A nanobody series against ribose-phosphate pyrophosphokinase

The starting design is a nanobody (VHH) that lies against a mostly helical face of ribose-phosphate pyrophosphokinase from Alphaproteobacteria, making contact chiefly through CDR2 and its framework. None of these binders has been made or assayed; all structures and binding effects are predictions.

Target sequence: MFDPIEVRELLIGAARAGNALTYSQMLRLLGYRFTRPKMRALCKVLDSIDQDGRVAGEPDLAVLVVRQSDGLPGQGWFVARSHLAETMKGTWPLDWEGADAKAYVKLHQEQAFEYWRER

Starting design: QVQLQESGGGLVQPGGSLRLSCAASGFTFSQGLMSWVRQAPEKGLEWVSTILESGRSSYYKDSVKGRFTVSRDNAKNTLYLQMNSLKPEDAAQYYCAREQPAGGSLPGKGEILRGQGTQVTVSS

This is the structural model for those sequences.
């Protein structure tokens, strides 16, 4: 349903501006009202964008899409990274919220901001 | 060949300081996040700190914030961790790590490049 090229261009635009976007803001920019099925569909496209970006040597972009309530990505973003971080088992990132989760998210957002700022 | 080699560990009293170094080779050091992780006996790896490619911003696990300082020298391909006010719970094998390769395909799923580590022991 979502065009991955359009979604990626919106995320790169946000990265260049140094901003995160909420799920509702992303959906609105794509021409939809927020619904949970639309949010789940958006998350699948975000995952595929990040998979392609890693092949190309680019930082993650899905980390720029956050919940309005706490400014963190949805639980699915953390779960996807659990597969990448199996050697990081232990206390982190088992805590999906709190200061450590916020610090981890901020570092990945900053990586995207620095990468795209001059590209 | 990609290598990360940690050094600077040792035995220190509670409240003491240590400075860890990590020498990197075989990849473009400046084009990737660098992290410190640690592992106490019979525990999983624990994230400690990460620094951006430019060295401009750094982030810390809450329990070490204010006591540890991560830095990098991209001209020397070296990552550092200054550890102050060390506590017994900081005792661990410390590894420098690269969470995401820069400029290429990601190596095998779930893999993190790290060295062999350096031991930090804190005892009175």

Numbering runs sequentially along each chain, not by an antibody scheme. Binder Leu33, Thr50, Leu52 and Tyr59 line the target helix spanning Ala103 to Glu114, where binder Glu53 and Ser54 add hydrogen bonds. Binder Leu45 and Ile112 meet target Met88, binder Trp47 rests on target Trp92, and binder Lys61 forms a salt bridge with target Asp100. Each trial edits the parent, meaning the best design so far, and is compared with it.

Trial 1 is p.Gly103Val in CDR3, where the glycine grazes target Gly57. For predicted binding, the edit is essentially inconsequential, and it is not kept. The valine finds no lasting partner, which probably explains why its added bulk matters little.

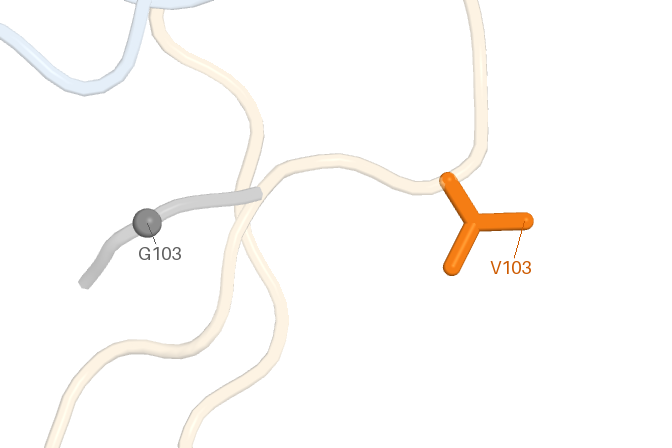
The p.Gly103Val site, old residue in gray and new in orange, with no target residue (blue in other close-ups) near enough to draw. Throughout, dashed lines are the polar contacts of just the one model drawn; the text follows the consensus of the predictions, so the two can differ.

Trial 2 is p.Glu99Ile + p.Pro101Thr, both in CDR3. Glu99 brushes target Trp92, Tyr104 and His108, while Pro101 has no persistent contact. In the modelled complex, the variant binds far less favorably than the parent. It cannot be placed reliably on the target, and this trial alone cannot divide the blame between the edits.

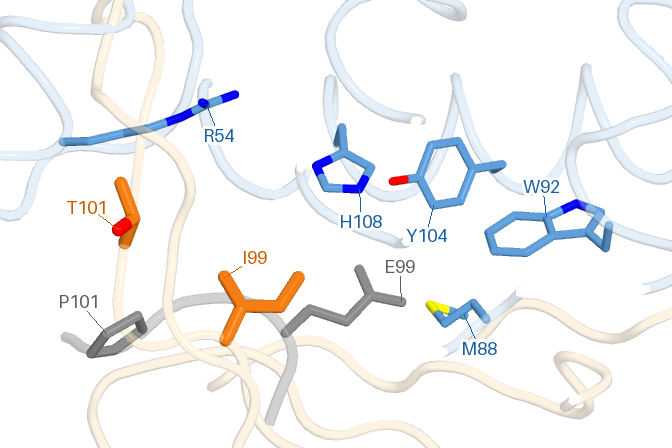
The p.Glu99Ile + p.Pro101Thr sites with target Arg54, Trp92, Tyr104 and His108.

Trial 3, p.Glu99Trp, puts a large aromatic in place of the same glutamate beside target Trp92, Tyr104 and His108. Predicted affinity moves sharply downward, and no dependable pose emerges. Despite its aromatic neighbors, the position may need a charged or hydrogen-bond-accepting side chain.

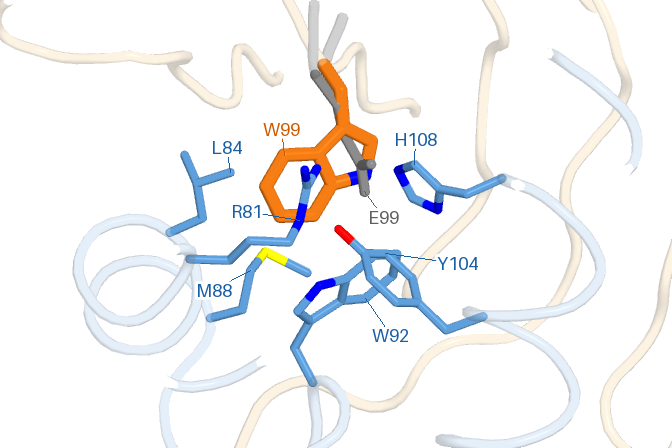
The p.Glu99Trp site with target Arg81, Trp92, Tyr104 and His108.

Trial 4 is p.Glu53Ile + p.Arg56Trp in CDR2. Glu53 touches and hydrogen-bonds to target Gln111 but lies near the like-charged Glu114; binder Arg56 similarly lies near target Arg117. For computed binding, the pair is very harmful, leaving the pose uncertain. A lost hydrogen bond or awkward hydrophobic bulk could outweigh any relief of repulsion.

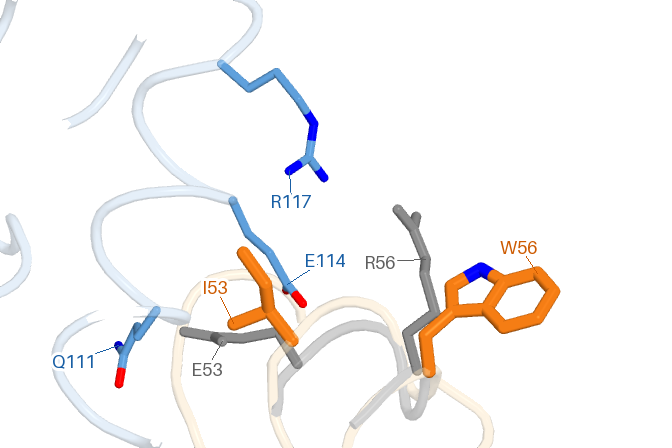
The p.Glu53Ile + p.Arg56Trp sites with target Gln111, Glu114 and Arg117.

Trial 5 is p.Ile112Leu, at a CDR3 residue resting on target Met88. The variant is predicted to bind about as favorably as the parent and is not carried forward. Leucine keeps Met88 and also reaches target Leu84 and Thr87, suggesting that either aliphatic shape suits this largely nonpolar patch.

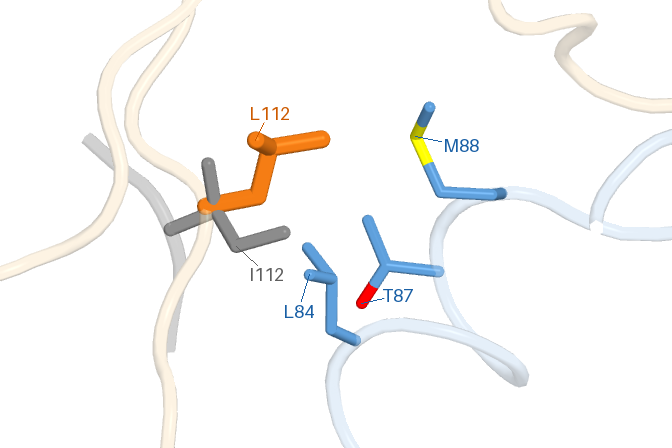
The p.Ile112Leu site with target Leu84, Thr87 and Met88.

Trial 6 is p.Gln31His in CDR1, where the glutamine has no stable contact with the target. Expected affinity falls steeply. The variant has no trustworthy pose, and the parent's contacts do not explain the loss.

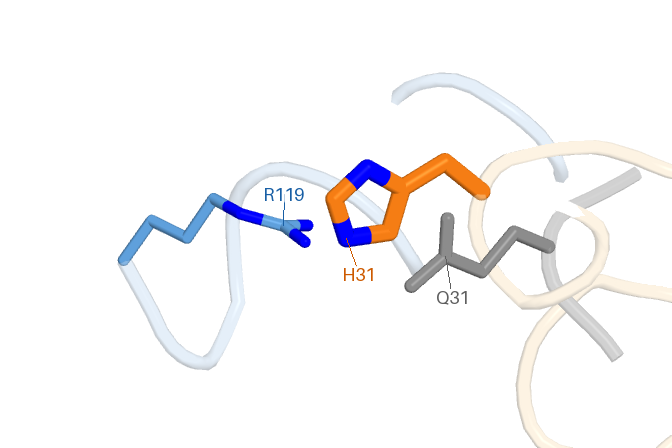
The p.Gln31His site with target Arg119.

Trial 7 is p.Leu52Thr + p.Leu106Trp. Leu52 in CDR2 lies against target Glu110, Gln111 and Glu114, and Leu106 in CDR3 skims target Arg54 and Leu84. The combination is strongly harmful to predicted binding and gives no clear placement. Less packing at 52 and crowding at 106 are both possible causes.

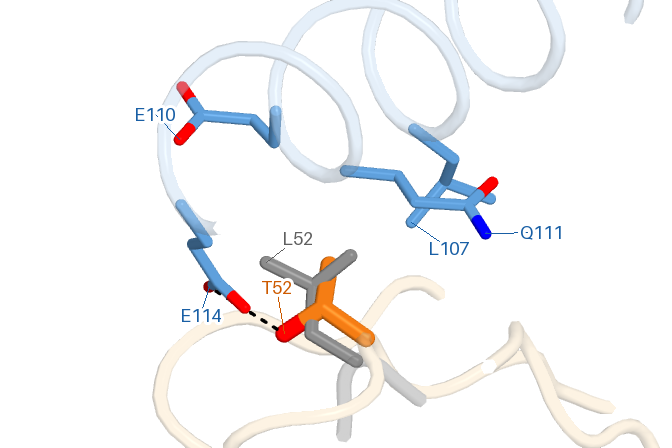
The p.Leu52Thr site with target Leu107, Glu110, Gln111 and Glu114.

Trial 8 is p.Leu33Phe in CDR1, where the leucine sits against target Leu107 and Gln111. In the model, the variant binds much less favorably than the parent. Its pose is unresolved, but a rigid ring may be too large for the space beside the helix.

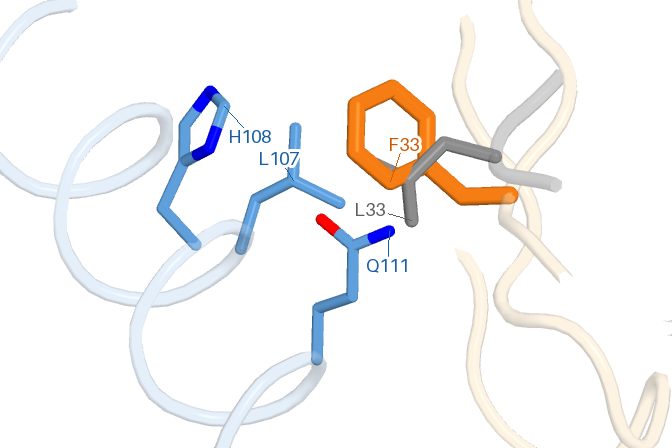
The p.Leu33Phe site with target Leu107, His108 and Gln111.

Trial 9, p.Leu52Gln, replaces the leucine facing target Glu110, Gln111 and Glu114. Computed affinity moves downward, with no reliable pose. Those target side chains have polar tips but nonpolar stems, which leucine probably covers better than an amide does.

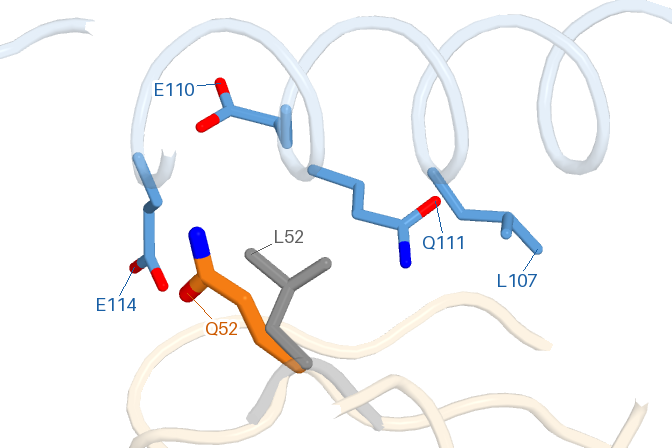
The p.Leu52Gln site with target Leu107, Glu110, Gln111 and Glu114.

Trial 10 is p.Glu99Ile alone, at the glutamate bordering target Trp92, Tyr104 and His108. For predicted binding it is very harmful, and the placement is again uncertain. This edit is therefore enough to produce a loss like that in trial 2. With tryptophan also disfavored, the carboxylate seems to matter more than its light contacts suggest.

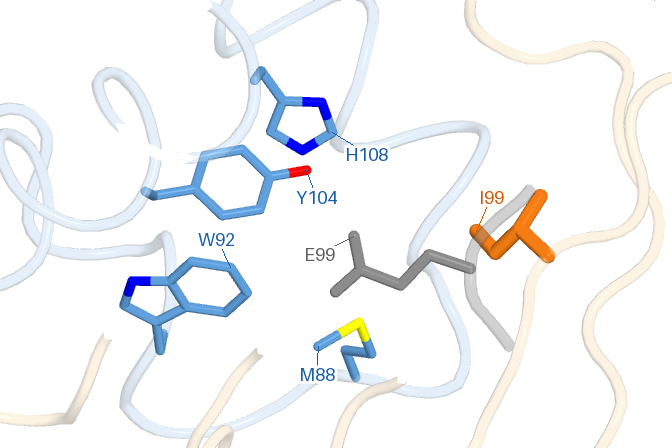
The p.Glu99Ile site with target Met88, Trp92, Tyr104 and His108.

Trial 11 is p.Gly110Val in CDR3, where the glycine just reaches target His83 and Leu84. The modelled variant binds more favorably than the parent and replaces it. Val110 nestles against target Arg54 and Arg81, and its backbone hydrogen-bonds to that of target Ala80. Binder Gly108 gains a backbone hydrogen bond to target Arg54, binder Lys109 bonds to the backbone of target Val79, and framework Val37 meets target Trp92. Valine probably both adds packing and steadies the loop for these bonds.

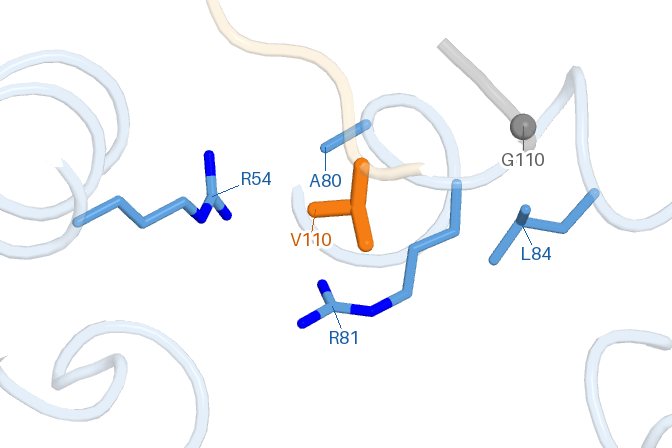
The p.Gly110Val site with target Arg54, Ala80, Arg81 and Leu84.

Trial 12 is p.Leu52Val, shortening a residue that in this parent touches target Glu110 and Gln111. Predicted affinity declines. Valine contacts target Glu110 and Glu114 but misses Gln111, so it may fit this stretch of helix less closely.

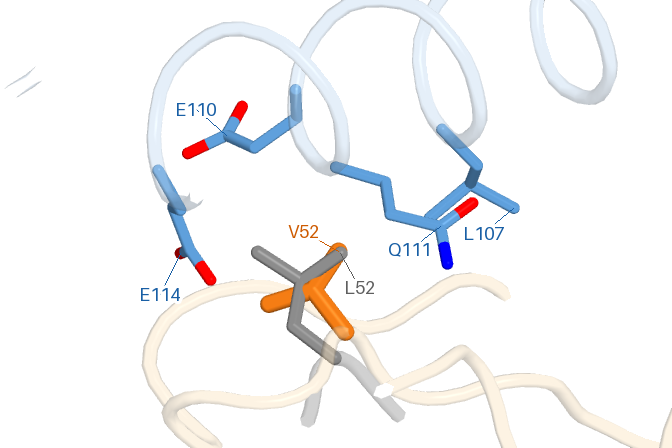
The p.Leu52Val site with target Leu107, Glu110, Gln111 and Glu114.

Trial 13 is p.Gly32His, at a CDR1 glycine without a regular target partner. For computed binding the edit is beneficial, and it joins Val110 in the parent. Histidine makes no lasting contact either, so the contacts leave the gain unexplained; an effect on loop shape is possible.

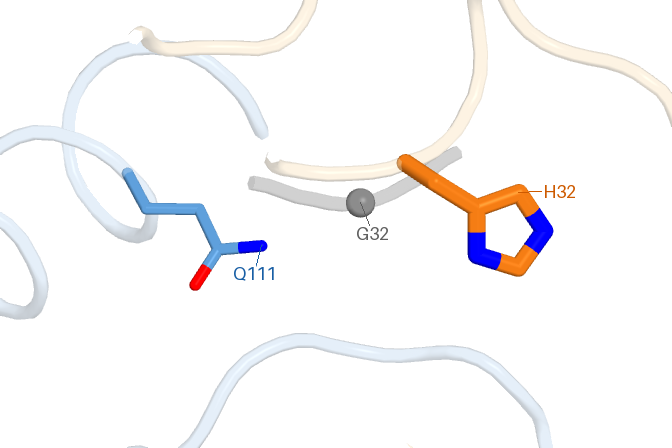
The p.Gly32His site with target Gln111.

Trial 14 applies p.Leu52Val to the His32 parent, whose leucine contacts target Glu110, Gln111 and Glu114. The variant is predicted to bind far less favorably. Valine again misses Gln111, and binder Asp62 loses its hold on target Ala99 and Asp100. A new salt bridge from binder Arg56 to target Glu110 apparently does not compensate.

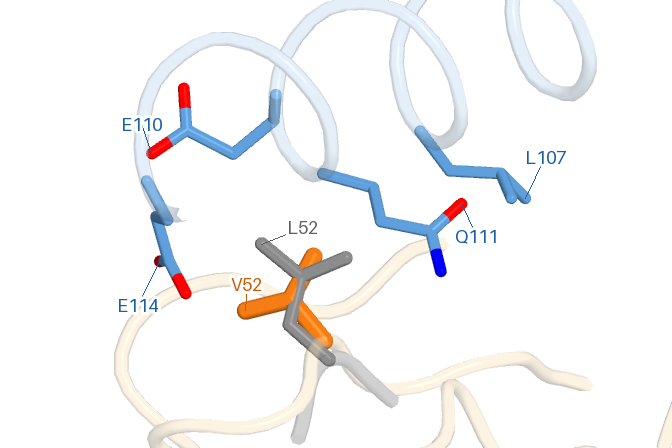
The p.Leu52Val edit beside target Leu107, Glu110, Gln111 and Glu114.

Trial 15 is p.Lys109Asn in CDR3. The lysine lies along target Ala80 and hydrogen-bonds to target Ser82 and the Val79 backbone. Expected affinity moves downward. Asparagine touches target His83 instead, and although binder Pro107 picks up target Gln51, binder Val110 loses its Arg54 contact and its Ala80 hydrogen bond. The shorter side chain probably cannot anchor the loop as lysine does.

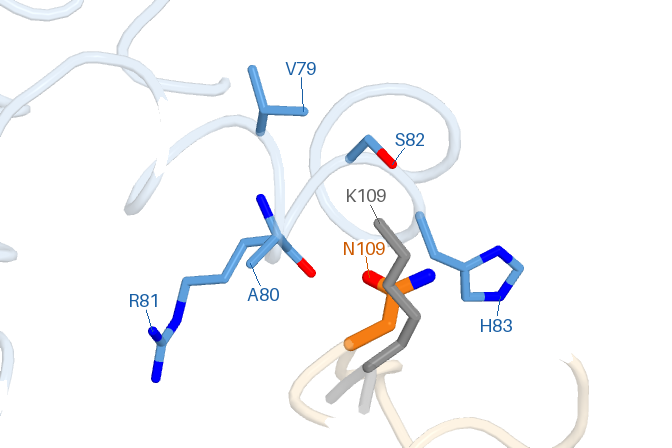
The p.Lys109Asn site with target Val79, Ala80, Ser82 and His83.

Trial 16 is p.Val110Gln, at the valine that packs against target Arg54 and Arg81 and pairs with the Ala80 backbone. The edit is highly damaging to modelled binding. Glutamine trades those contacts for a backbone hydrogen bond to target His83, and binder Lys109 releases target Val79. This suggests that positions 109 and 110 support each other, with a compact, branched residue at 110 setting the loop better than glycine or glutamine.

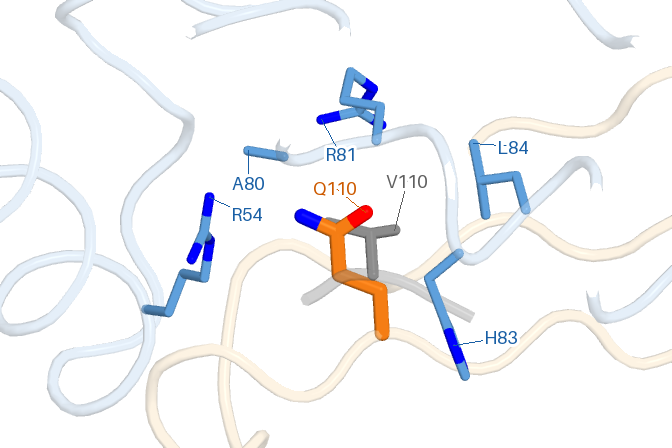
The p.Val110Gln site with target Arg54, Ala80, Arg81 and His83.

Trial 17 is p.Leu33Gln in CDR1, where the leucine now leans on target Gln111. In the computed complex, the variant binds far less favorably than the parent. Glutamine keeps that contact and adds a hydrogen bond, but binder Glu53 stops packing against Gln111 and binder Ser54 loses its bond to target Glu114. The new polar interaction seems to come at the expense of the CDR2 fit.

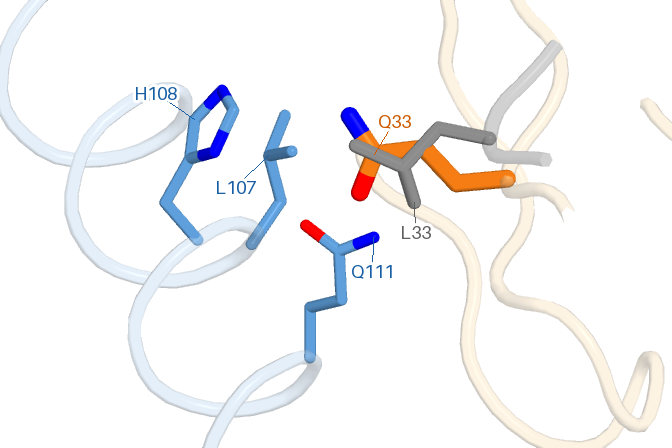
The p.Leu33Gln site with target Leu107, His108 and Gln111.

Trial 18 is p.Leu52Val + p.Glu53Gly. Leu52 covers target Glu110, Gln111 and Glu114, while Glu53 hydrogen-bonds to target Gln111 close to the negative Glu114. Predicted affinity moves sharply upward, and both edits are kept. Val52 now packs against target Leu107, and Gly53 bonds to Gln111 through its backbone. Binder Gln31 gains a backbone hydrogen bond to Gln111 and rests on target Tyr115, and binder Leu33 reaches target His108. Binder Tyr59 gives up target Lys106 and Leu107, and binder Val37 leaves target Trp92.

Valine alone is strongly disfavored on this same parent, so Gly53 makes the difference, although it is never tried without Val52. Removing the glutamate plausibly eases repulsion and frees room for CDR1 and CDR2 to settle against the helix.

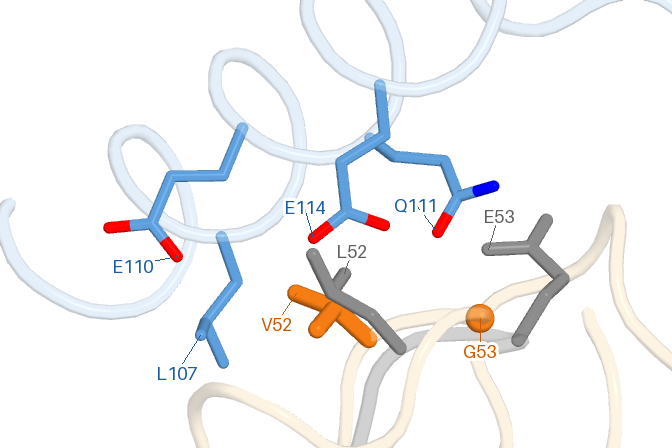
The p.Leu52Val + p.Glu53Gly sites with target Leu107, Glu110, Gln111 and Glu114.

The best design overall carries p.Gly32His + p.Leu52Val + p.Glu53Gly + p.Gly110Val. It is predicted to bind far better than the starting design, and its interface is modelled with confidence.

Final design: QVQLQESGGGLVQPGGSLRLSCAASGFTFSQHLMSWVRQAPEKGLEWVSTIVGSGRSSYYKDSVKGRFTVSRDNAKNTLYLQMNSLKPEDAAQYYCAREQPAGGSLPGKVEILRGQGTQVTVSS

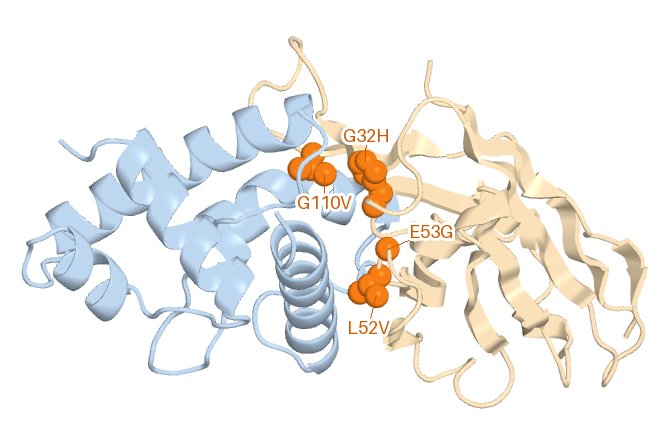
The whole final complex, with the target in pale blue, the binder in pale orange and side chains that differ from the start as orange spheres.

Along the target helix from Leu107 to Tyr115, the predictions favor modest aliphatic side chains and backbone hydrogen bonds to Gln111. On the binder, that means leucine at 33 and valine at 52 paired with glycine at 53, with Ser54 and Ser57 bonding to target Glu114 and Glu110. While Glu53 remains, leucine is preferred at 52. Histidine is favored over glycine at 32, for unclear reasons.

Around target Val79 to Ser82, the predictions favor a long hydrogen-bond donor at binder 109 and a compact hydrophobic residue at 110, here lysine and valine. They also favor keeping binder Glu99, which in the final model forms a salt bridge with target Arg81 and a hydrogen bond to target Tyr104. Nonpolar binder residues Val37, Leu45, Trp47 and Ile112 cover the patch around target Met88 and Trp92, and leucine appears equally acceptable at 112. The changes to avoid, on these predictions, are hydrophobic replacements at 99, phenylalanine or glutamine at 33, histidine at 31, glutamine at 52 or 110, and shortening Lys109 to asparagine.